# Nanobody design against the RuBisCO chaperone RbcX

Target, RbcX from Gloeobacterales: MDLKAITKATAKVLVSYLTYQAVRVVLDQLRETDPQRAIWFNQFSTAKTLQDGEAYLRELVAVDPALAMRVMTVREHLAEQVADFLPELVRTGVQQSNMDHRRQYIERTLQLESPAESEAETPND

Starting nanobody (VHH): EVQLVESGGGLVQAGESLRLSCAASGSTSNIFLNGWYRQPPGKQREGVAAIFTNGITLYAESVKGRFAISKANAKNTVYLQMNSLRPEDTAVYYCKVLSGLDAYWGQGTQVTVSS

Predicted complex (target, then binder):
Amino acid sequence: MDLKAITKATAKVLVSYLTYQAVRVVLDQLRETDPQRAIWFNQFSTAKTLQDGEAYLRELVAVDPALAMRVMTVREHLAEQVADFLPELVRTGVQQSNMDHRRQYIERTLQLESPAESEAETPND
Amino acid sequence: EVQLVESGGGLVQAGESLRLSCAASGSTSNIFLNGWYRQPPGKQREGVAAIFTNGITLYAESVKGRFAISKANAKNTVYLQMNSLRPEDTAVYYCKVLSGLDAYWGQGTQVTVSS
């Protein structure tokens, strides 16, 4: 059995679990500061949608990027709190995935501010 | 707020077993991780075992197969069963919990394994 393959599967489960816990933290904060947004966020964040934390974050970035950034920040903090227990793949994976989500969001924002017709070659959808 | 109390440490001979306990009290409903760390003499604190509320357990390579972490949710108590103890397992053992954004630590319990 390839140890890297076992670690990779465990890492994906743990990253999704940390994402779920980060969503719960943000939900609890919203219930105190913005209850209607908390109701929406709770409905958006079902157990089914949170099974794959990376797919979940891609969808959240598309509809509420500020809240997505907040979730990513909280999950980095949670990962740091348990860093000594986490497989290296999980520790670096959370950091790298957050950077990827942030980079993709910035690139999409720059395309909106610099309309794609100036390049005309890349489809944007 | 969460308060943690470890117990079960002591002096044992190599090859023997000990069971550590960590009882949590206070606001325990948001605890999502329970873990054990140890600090050997003159060394940095290191992770030993963790259990998440989703049931995943993680162990340091040096203790896999010898130690087992478990949780009794009704008692809010986490156990570390330590079998086949070795002199290098000598350390102060600490429990830790994560609850929301906060980390809480116990006071530590001494485990000494003589050869």

The site is a helical surface of RbcX, where the nonpolar Leu14, Val25, Leu78, Val82 and Phe85 lie among Tyr17, Gln21, Arg24, Gln81 and Asp84. The starting nanobody reaches it with all three CDR loops and with framework residue Tyr37. Residues are numbered sequentially along each chain, not by an antibody scheme.

All structures and effects on binding described here come from computation, not experiment. Each design is made from, and compared with, the best one so far, called the template.

## 1. I56L and L101Q

Against the template, I56L with L101Q likely ties on predicted binding. In CDR2, Ile56 touches the target's Val13 and Leu14, while Leu56 trades Val13 for Thr10. In CDR3, Gln101 keeps the contacts of Leu101 with the target's Val25 and His77, reaches Val74 and hydrogen-bonds to His77 through its own backbone. Glutamine's methylene groups can plausibly cover some of the same surface as leucine. Neither change is kept.

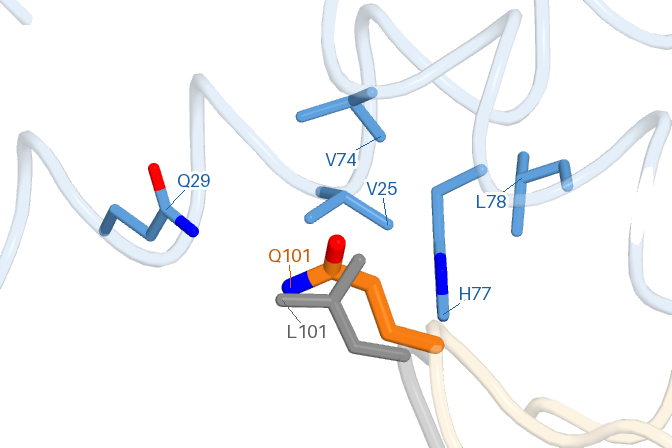
L101Q beside the target's Val25, Val74 and His77, with the old side chain in gray, the new one in orange and target residues in blue. The close-ups each come from a single predicted structure, whose polar contacts are dashed; the discussion ignores those that don't recur across predictions.

## 2. F52K

F52K seems to diminish predicted affinity sharply. Phe52 in CDR2 rests against the target's Leu14 and Tyr17, but the lysine variant cannot be placed reliably on the target, so its contacts are unknown. A likely reason is that burying a charge against these side chains costs hydration with little in return. Phe52 stays.

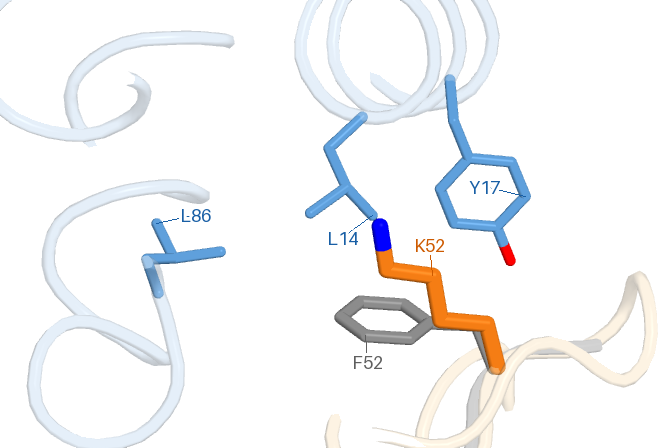
F52K laid onto the template's pose, near the target's Leu14 and Tyr17.

## 3. N54T and K96P

Next come N54T and K96P, which are predicted to hurt binding badly. In the template, Asn54 in CDR2 lies against the target's Tyr17, and Lys96 at the base of CDR3 hydrogen-bonds to the backbone of the target's Gln81. The variant yields no dependable model of the complex. Proline cannot donate that bond and may distort the strand leading into CDR3, though the threonine could also contribute. Both changes are dropped.

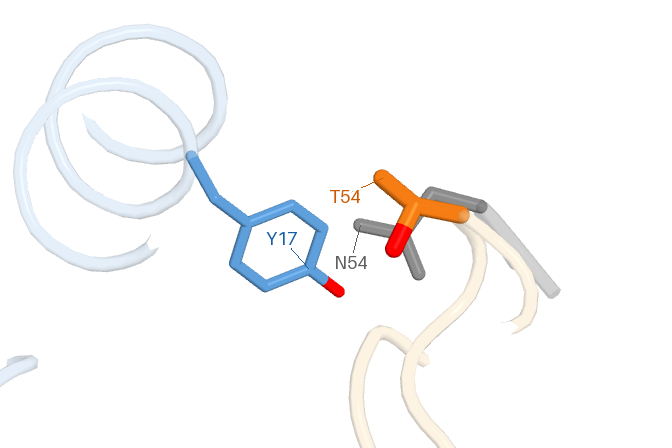
N54T next to the target's Tyr17.

## 4. L33F

When L33F is introduced into the template, predicted binding improves. Leu33 in CDR1 touches only the target's Val82, whereas Phe33 reaches Phe85 too. The larger ring probably fills space beside this hydrophobic pair that leucine leaves open.

Other nanobody residues adjust as well. The Gly47 backbone gains a hydrogen bond to the target's Asp84, Lys96 gains one to the Gln81 side chain, and Phe52 meets Val82 while Leu98 leaves it. This design becomes the template.

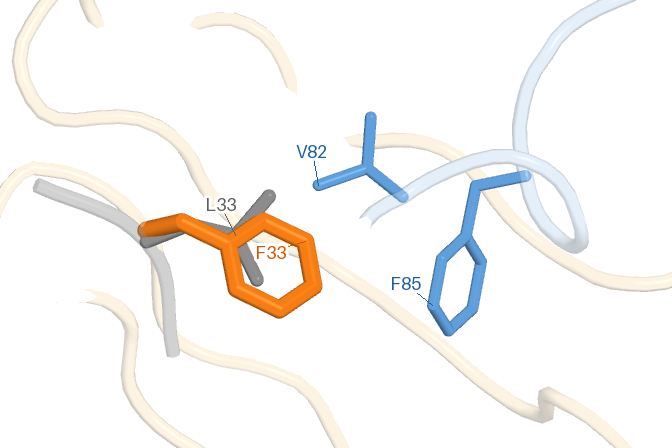
L33F beside the target's Val82 and Phe85.

## 5. N30Q and F32D

In a word, the prediction for N30Q with F32D is worse. Both sit in CDR1, where Gln30 preserves the hydrogen bond from Asn30 to the target's Arg24. Phe32 lies against the target's Tyr17, Gln21 and Leu78. Asp32 stays against Gln21, forms a salt bridge with Arg24 and bonds to Tyr17 through its backbone, but gives up the packing with Tyr17 and Leu78. The new polar contacts may not repay the lost nonpolar surface, although the two changes are not separated. Neither is kept.

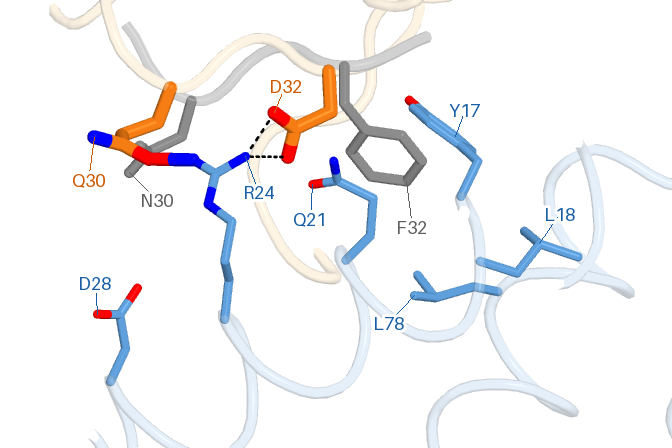
F32D and N30Q among the target's Tyr17, Gln21, Arg24 and Leu78.

## 6. F33I

Judged against the template, the F33I variant's modelled hold on the target is looser. Ile33 keeps the target's Val82 but falls short of Phe85. The Gly47 bond to Asp84, the Lys96 bond to the Gln81 side chain and the Phe52 contact with Val82 all disappear, and Leu98 returns to Val82. This mirrors the leucine arrangement, suggesting that position 33 needs the ring's reach as well as hydrophobicity. Phe33 stays.

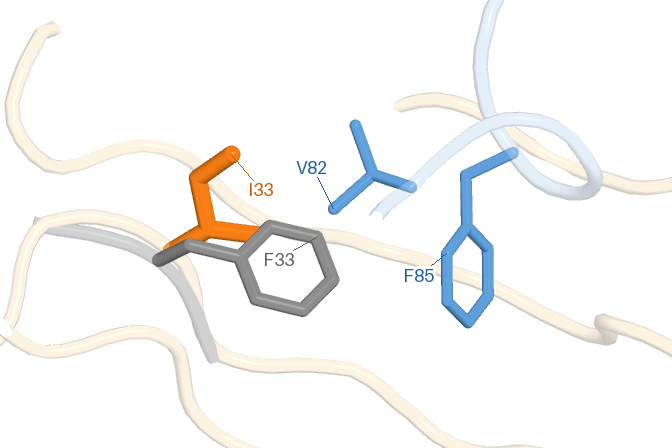
F33I beside the target's Val82 and Phe85.

## 7. A50T and T53W

Against the template, A50T with T53W likely loses heavily on predicted binding. Both are in CDR2, and Thr50 touches the target's Phe85 just as Ala50 does. Trp53 lies against the target's Tyr17 and Tyr20 but lacks the hydrogen bond from Thr53 to Tyr17. Nearby, Phe52 loses the target's Val82 and Ile56 loses Leu14. The bulky indole may push the loop out of place, though crowding by Thr50 cannot be excluded. The template is unchanged.

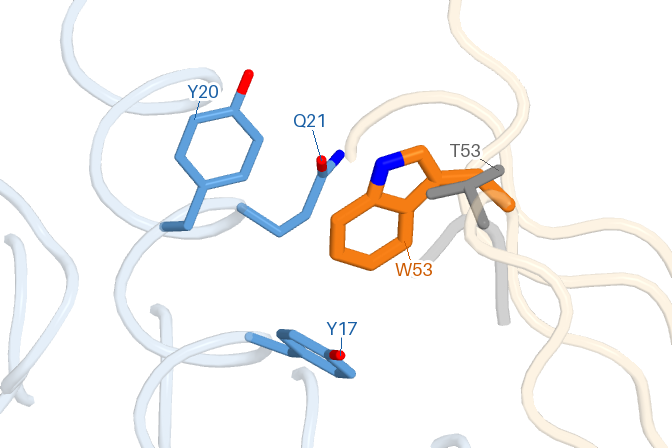
T53W near the target's Tyr17, Tyr20 and Gln21.

## 8. N30T and L58Y

N30T with L58Y seems to diminish predicted affinity. The shorter Thr30 only grazes the target's Arg24, to which Asn30 hydrogen-bonds. In CDR2, Tyr58 keeps the contact of Leu58 with the target's Phe85 and adds Leu14 and Pro87. The wider contact does not make a better design here: either the lost bond outweighs it, or tyrosine fits less comfortably than its reach suggests. Both changes are dropped.

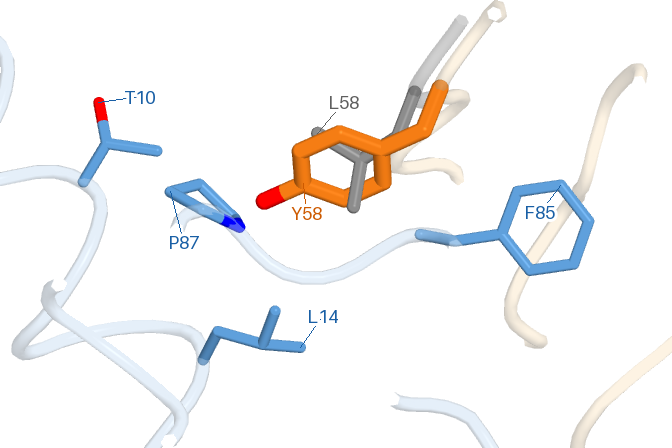
L58Y among the target's Leu14, Phe85 and Pro87.

## 9. L58V and L101Q

Consider L58V with L101Q, which makes little difference to predicted binding. Val58 still touches the target's Phe85, so a smaller aliphatic residue appears sufficient. Gln101 keeps the target's Val25 and exchanges packing against His77 for a backbone hydrogen bond to it, while Leu98 regains Val82. As in design 1, glutamine at 101 seems tolerated without clear benefit. The template stays.

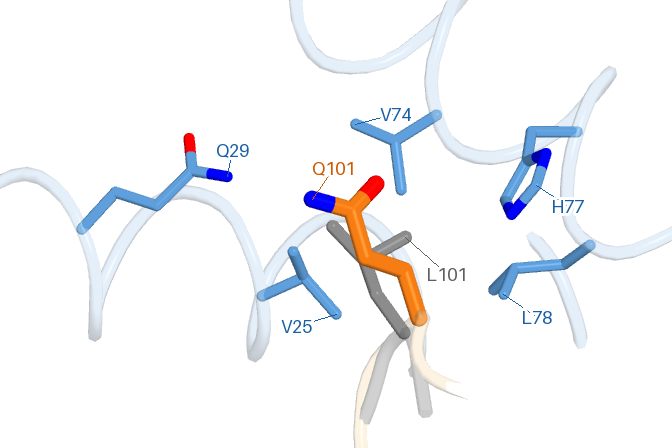
L101Q near the target's Val25 and His77.

## 10. F32N and F33L

When F32N and F33L are introduced into the template, predicted binding is greatly weakened. Asn32 touches and hydrogen-bonds to the target's Gln21 and bonds to Tyr17 through its backbone, but lacks the ring's packing with Tyr17 and Leu78. Leu33 keeps Val82 and loses Phe85. Elsewhere, Phe52 leaves Val82, Lys96 loses its bond to the Gln81 side chain, and Leu101 shifts from His77 to Leu78.

Design 4 already shows leucine trailing phenylalanine at 33, and removing the neighboring ring probably compounds the loss. Neither change is kept.

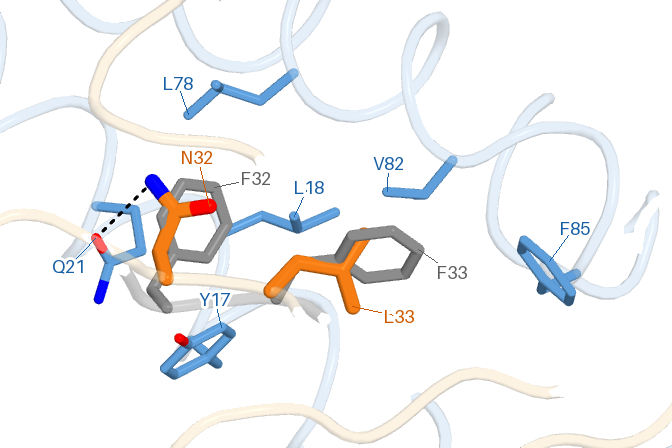
F32N and F33L facing the target's Tyr17, Gln21, Leu78, Val82 and Phe85.

## 11. L58R and G100I

Summed up briefly, the prediction for L58R with G100I is far worse. In the template, Leu58 rests on the target's Phe85, and Gly100 in CDR3 just brushes the target's Val25 and Leu78. No trustworthy pose emerges for the variant. Arginine would bring a charge to a nonpolar patch, and isoleucine could crowd the target or deny the loop a shape that glycine allows. Either might be responsible, and both are dropped.

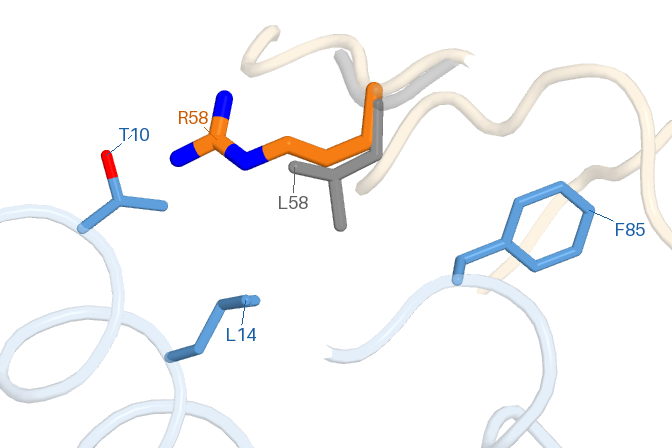
L58R laid onto the template's pose, near the target's Thr10, Leu14 and Phe85.

## 12. T53Y and I56T

Judged against the template, the variant with T53Y and I56T has a much looser modelled hold on the target. Thr53 hydrogen-bonds to the target's Tyr17, and Ile56 covers the target's Thr10, Val13 and Leu14, but neither replacement keeps a consistent contact. As in design 7, a large aromatic at 53 accompanies a steep loss and may be too bulky. The smaller, more polar Thr56 may also suit its mostly nonpolar patch poorly. The template is unchanged.

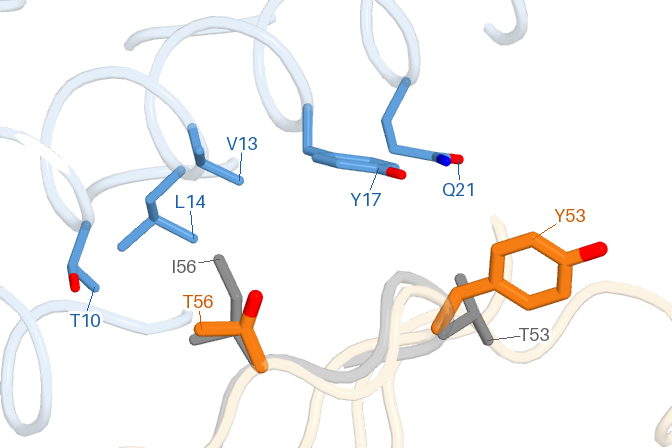
T53Y and I56T near the target's Thr10, Val13, Leu14 and Tyr17.

## 13. F52L

Against the template, F52L likely ties on predicted binding. Phe52 touches the target's Leu14, Tyr17 and Val82, while Leu52 retains only Tyr17. Together with the lysine result, this suggests that a nonpolar side chain against Tyr17 matters more here than an aromatic ring. With no clear gain, Phe52 stays.

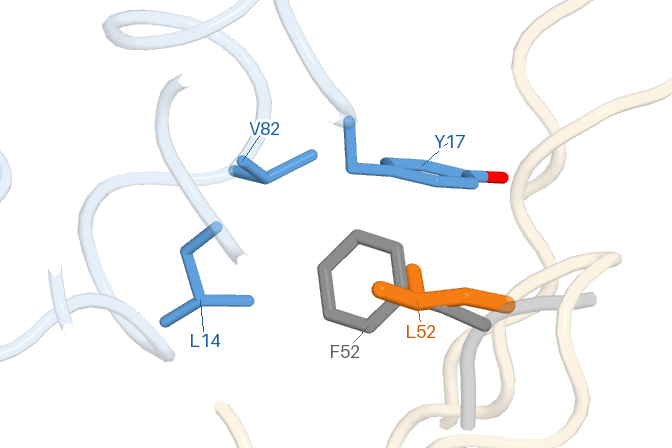
F52L beside the target's Leu14, Tyr17 and Val82.

## 14. F32W and A103V

F32W with A103V seems to enhance predicted affinity. Trp32 keeps the contacts of Phe32 with the target's Tyr17, Gln21 and Leu78, extends to Leu18 and Val82, and hydrogen-bonds to Tyr17 through its backbone. In CDR3, Val103 settles against the target's Gln81, which Ala103 hardly reaches. Both plausibly bury more surface, so the gain cannot be assigned to either alone. This design becomes the template.

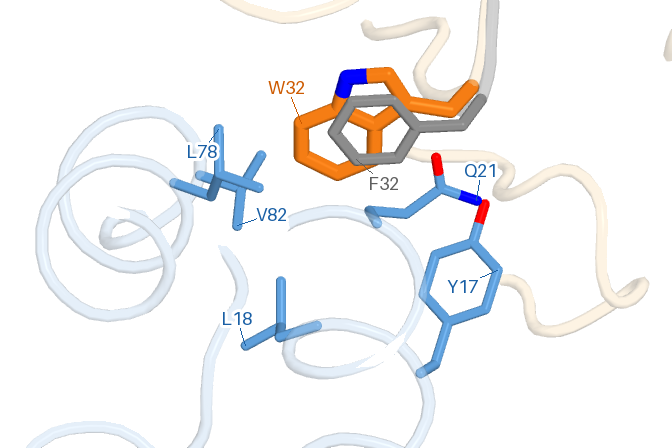
F32W among the target's Tyr17, Leu18, Gln21, Leu78 and Val82.

## 15. T53D and I56M

Now take T53D with I56M, which is predicted to help binding. Asp53 keeps the backbone and side-chain hydrogen bonds that Thr53 makes to the target's Tyr17, and adds a bond to Gln21 and a salt bridge with Arg24. Met56 touches the target's Leu14, as Ile56 does. Meanwhile, Trp32 loses Leu18 and Phe52 loses Val82.

A compact carboxylate suits these polar neighbors and, unlike Asp32 in design 5, replaces no ring. It is the likelier source of the gain, though it is not tested apart from Met56. Both changes enter the template.

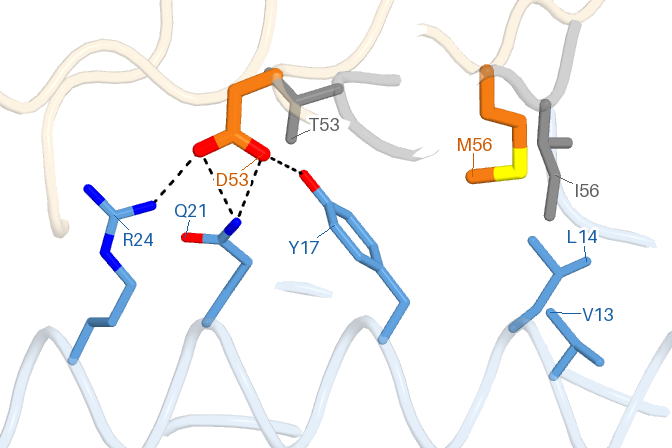
T53D and I56M facing the target's Leu14, Tyr17, Gln21 and Arg24.

## 16. W32Y

When W32Y is introduced into the template, predicted binding is weakened. Tyr32 keeps the target's Gln21 and Leu78 but loses Tyr17, and Asp53 loses its backbone bond to that residue. A new hydrogen bond from the nanobody's Tyr37 to the target's Gln81 backbone and a restored contact between Phe52 and Val82 evidently do not compensate. The broader indole probably spans this surface better than a phenol does. Trp32 stays.

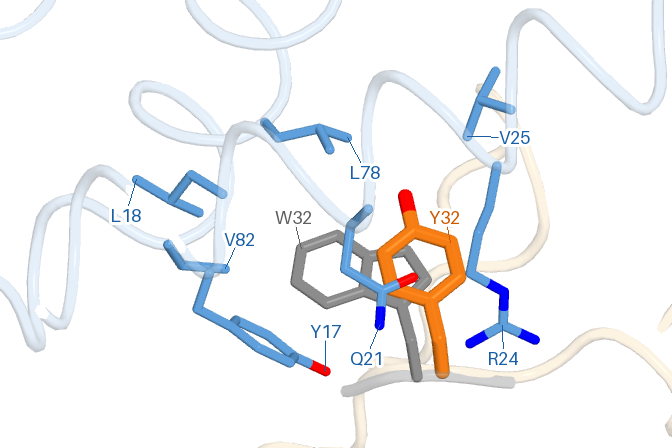
W32Y among the target's Tyr17, Gln21 and Leu78.

## The best design

Design 15 is the best overall, carrying F32W, L33F, T53D, I56M and A103V. Its interface is modelled with confidence, and it is predicted to bind far better than the starting nanobody.

Final sequence: EVQLVESGGGLVQAGESLRLSCAASGSTSNIWFNGWYRQPPGKQREGVAAIFDNGMTLYAESVKGRFAISKANAKNTVYLQMNSLRPEDTAVYYCKVLSGLDVYWGQGTQVTVSS

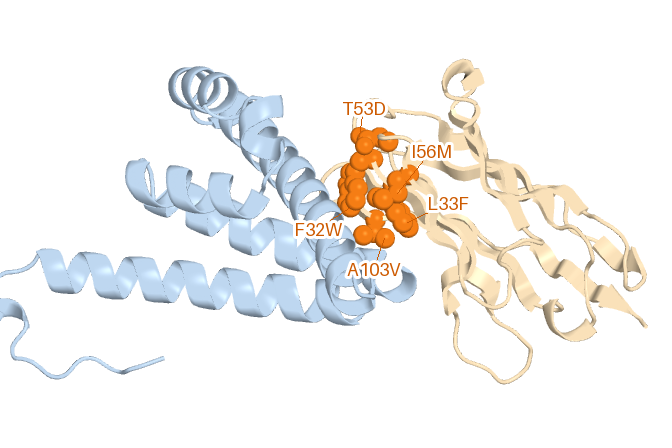
The final complex, with the target in pale blue, the nanobody in pale orange and side chains that differ from the start as orange spheres.

## What RbcX wants from a binder

The predictions favor two large aromatics in CDR1: tryptophan at 32 across the target's Tyr17, Gln21 and Leu78, and phenylalanine at 33 against Val82 and Phe85. In CDR2, they favor phenylalanine or leucine at 52 against Tyr17, a nonpolar chain at 56 against Leu14, and leucine or valine at 58 against Phe85.

Polar contacts complete the modelled interface. The best design pairs Asp53 with the target's Tyr17, Gln21 and Arg24, and Lys96 with Gln81, where Val103 also rests. Position 101 appears to accept leucine or glutamine.

On single changes, the predictions argue against lysine at 52, leucine or isoleucine at 33, and tyrosine in place of Trp32. Paired changes suggest, less certainly, avoiding small polar residues at 32, bulky aromatics at 53, threonine at 56, tyrosine or arginine at 58, proline at 96 and isoleucine at 100.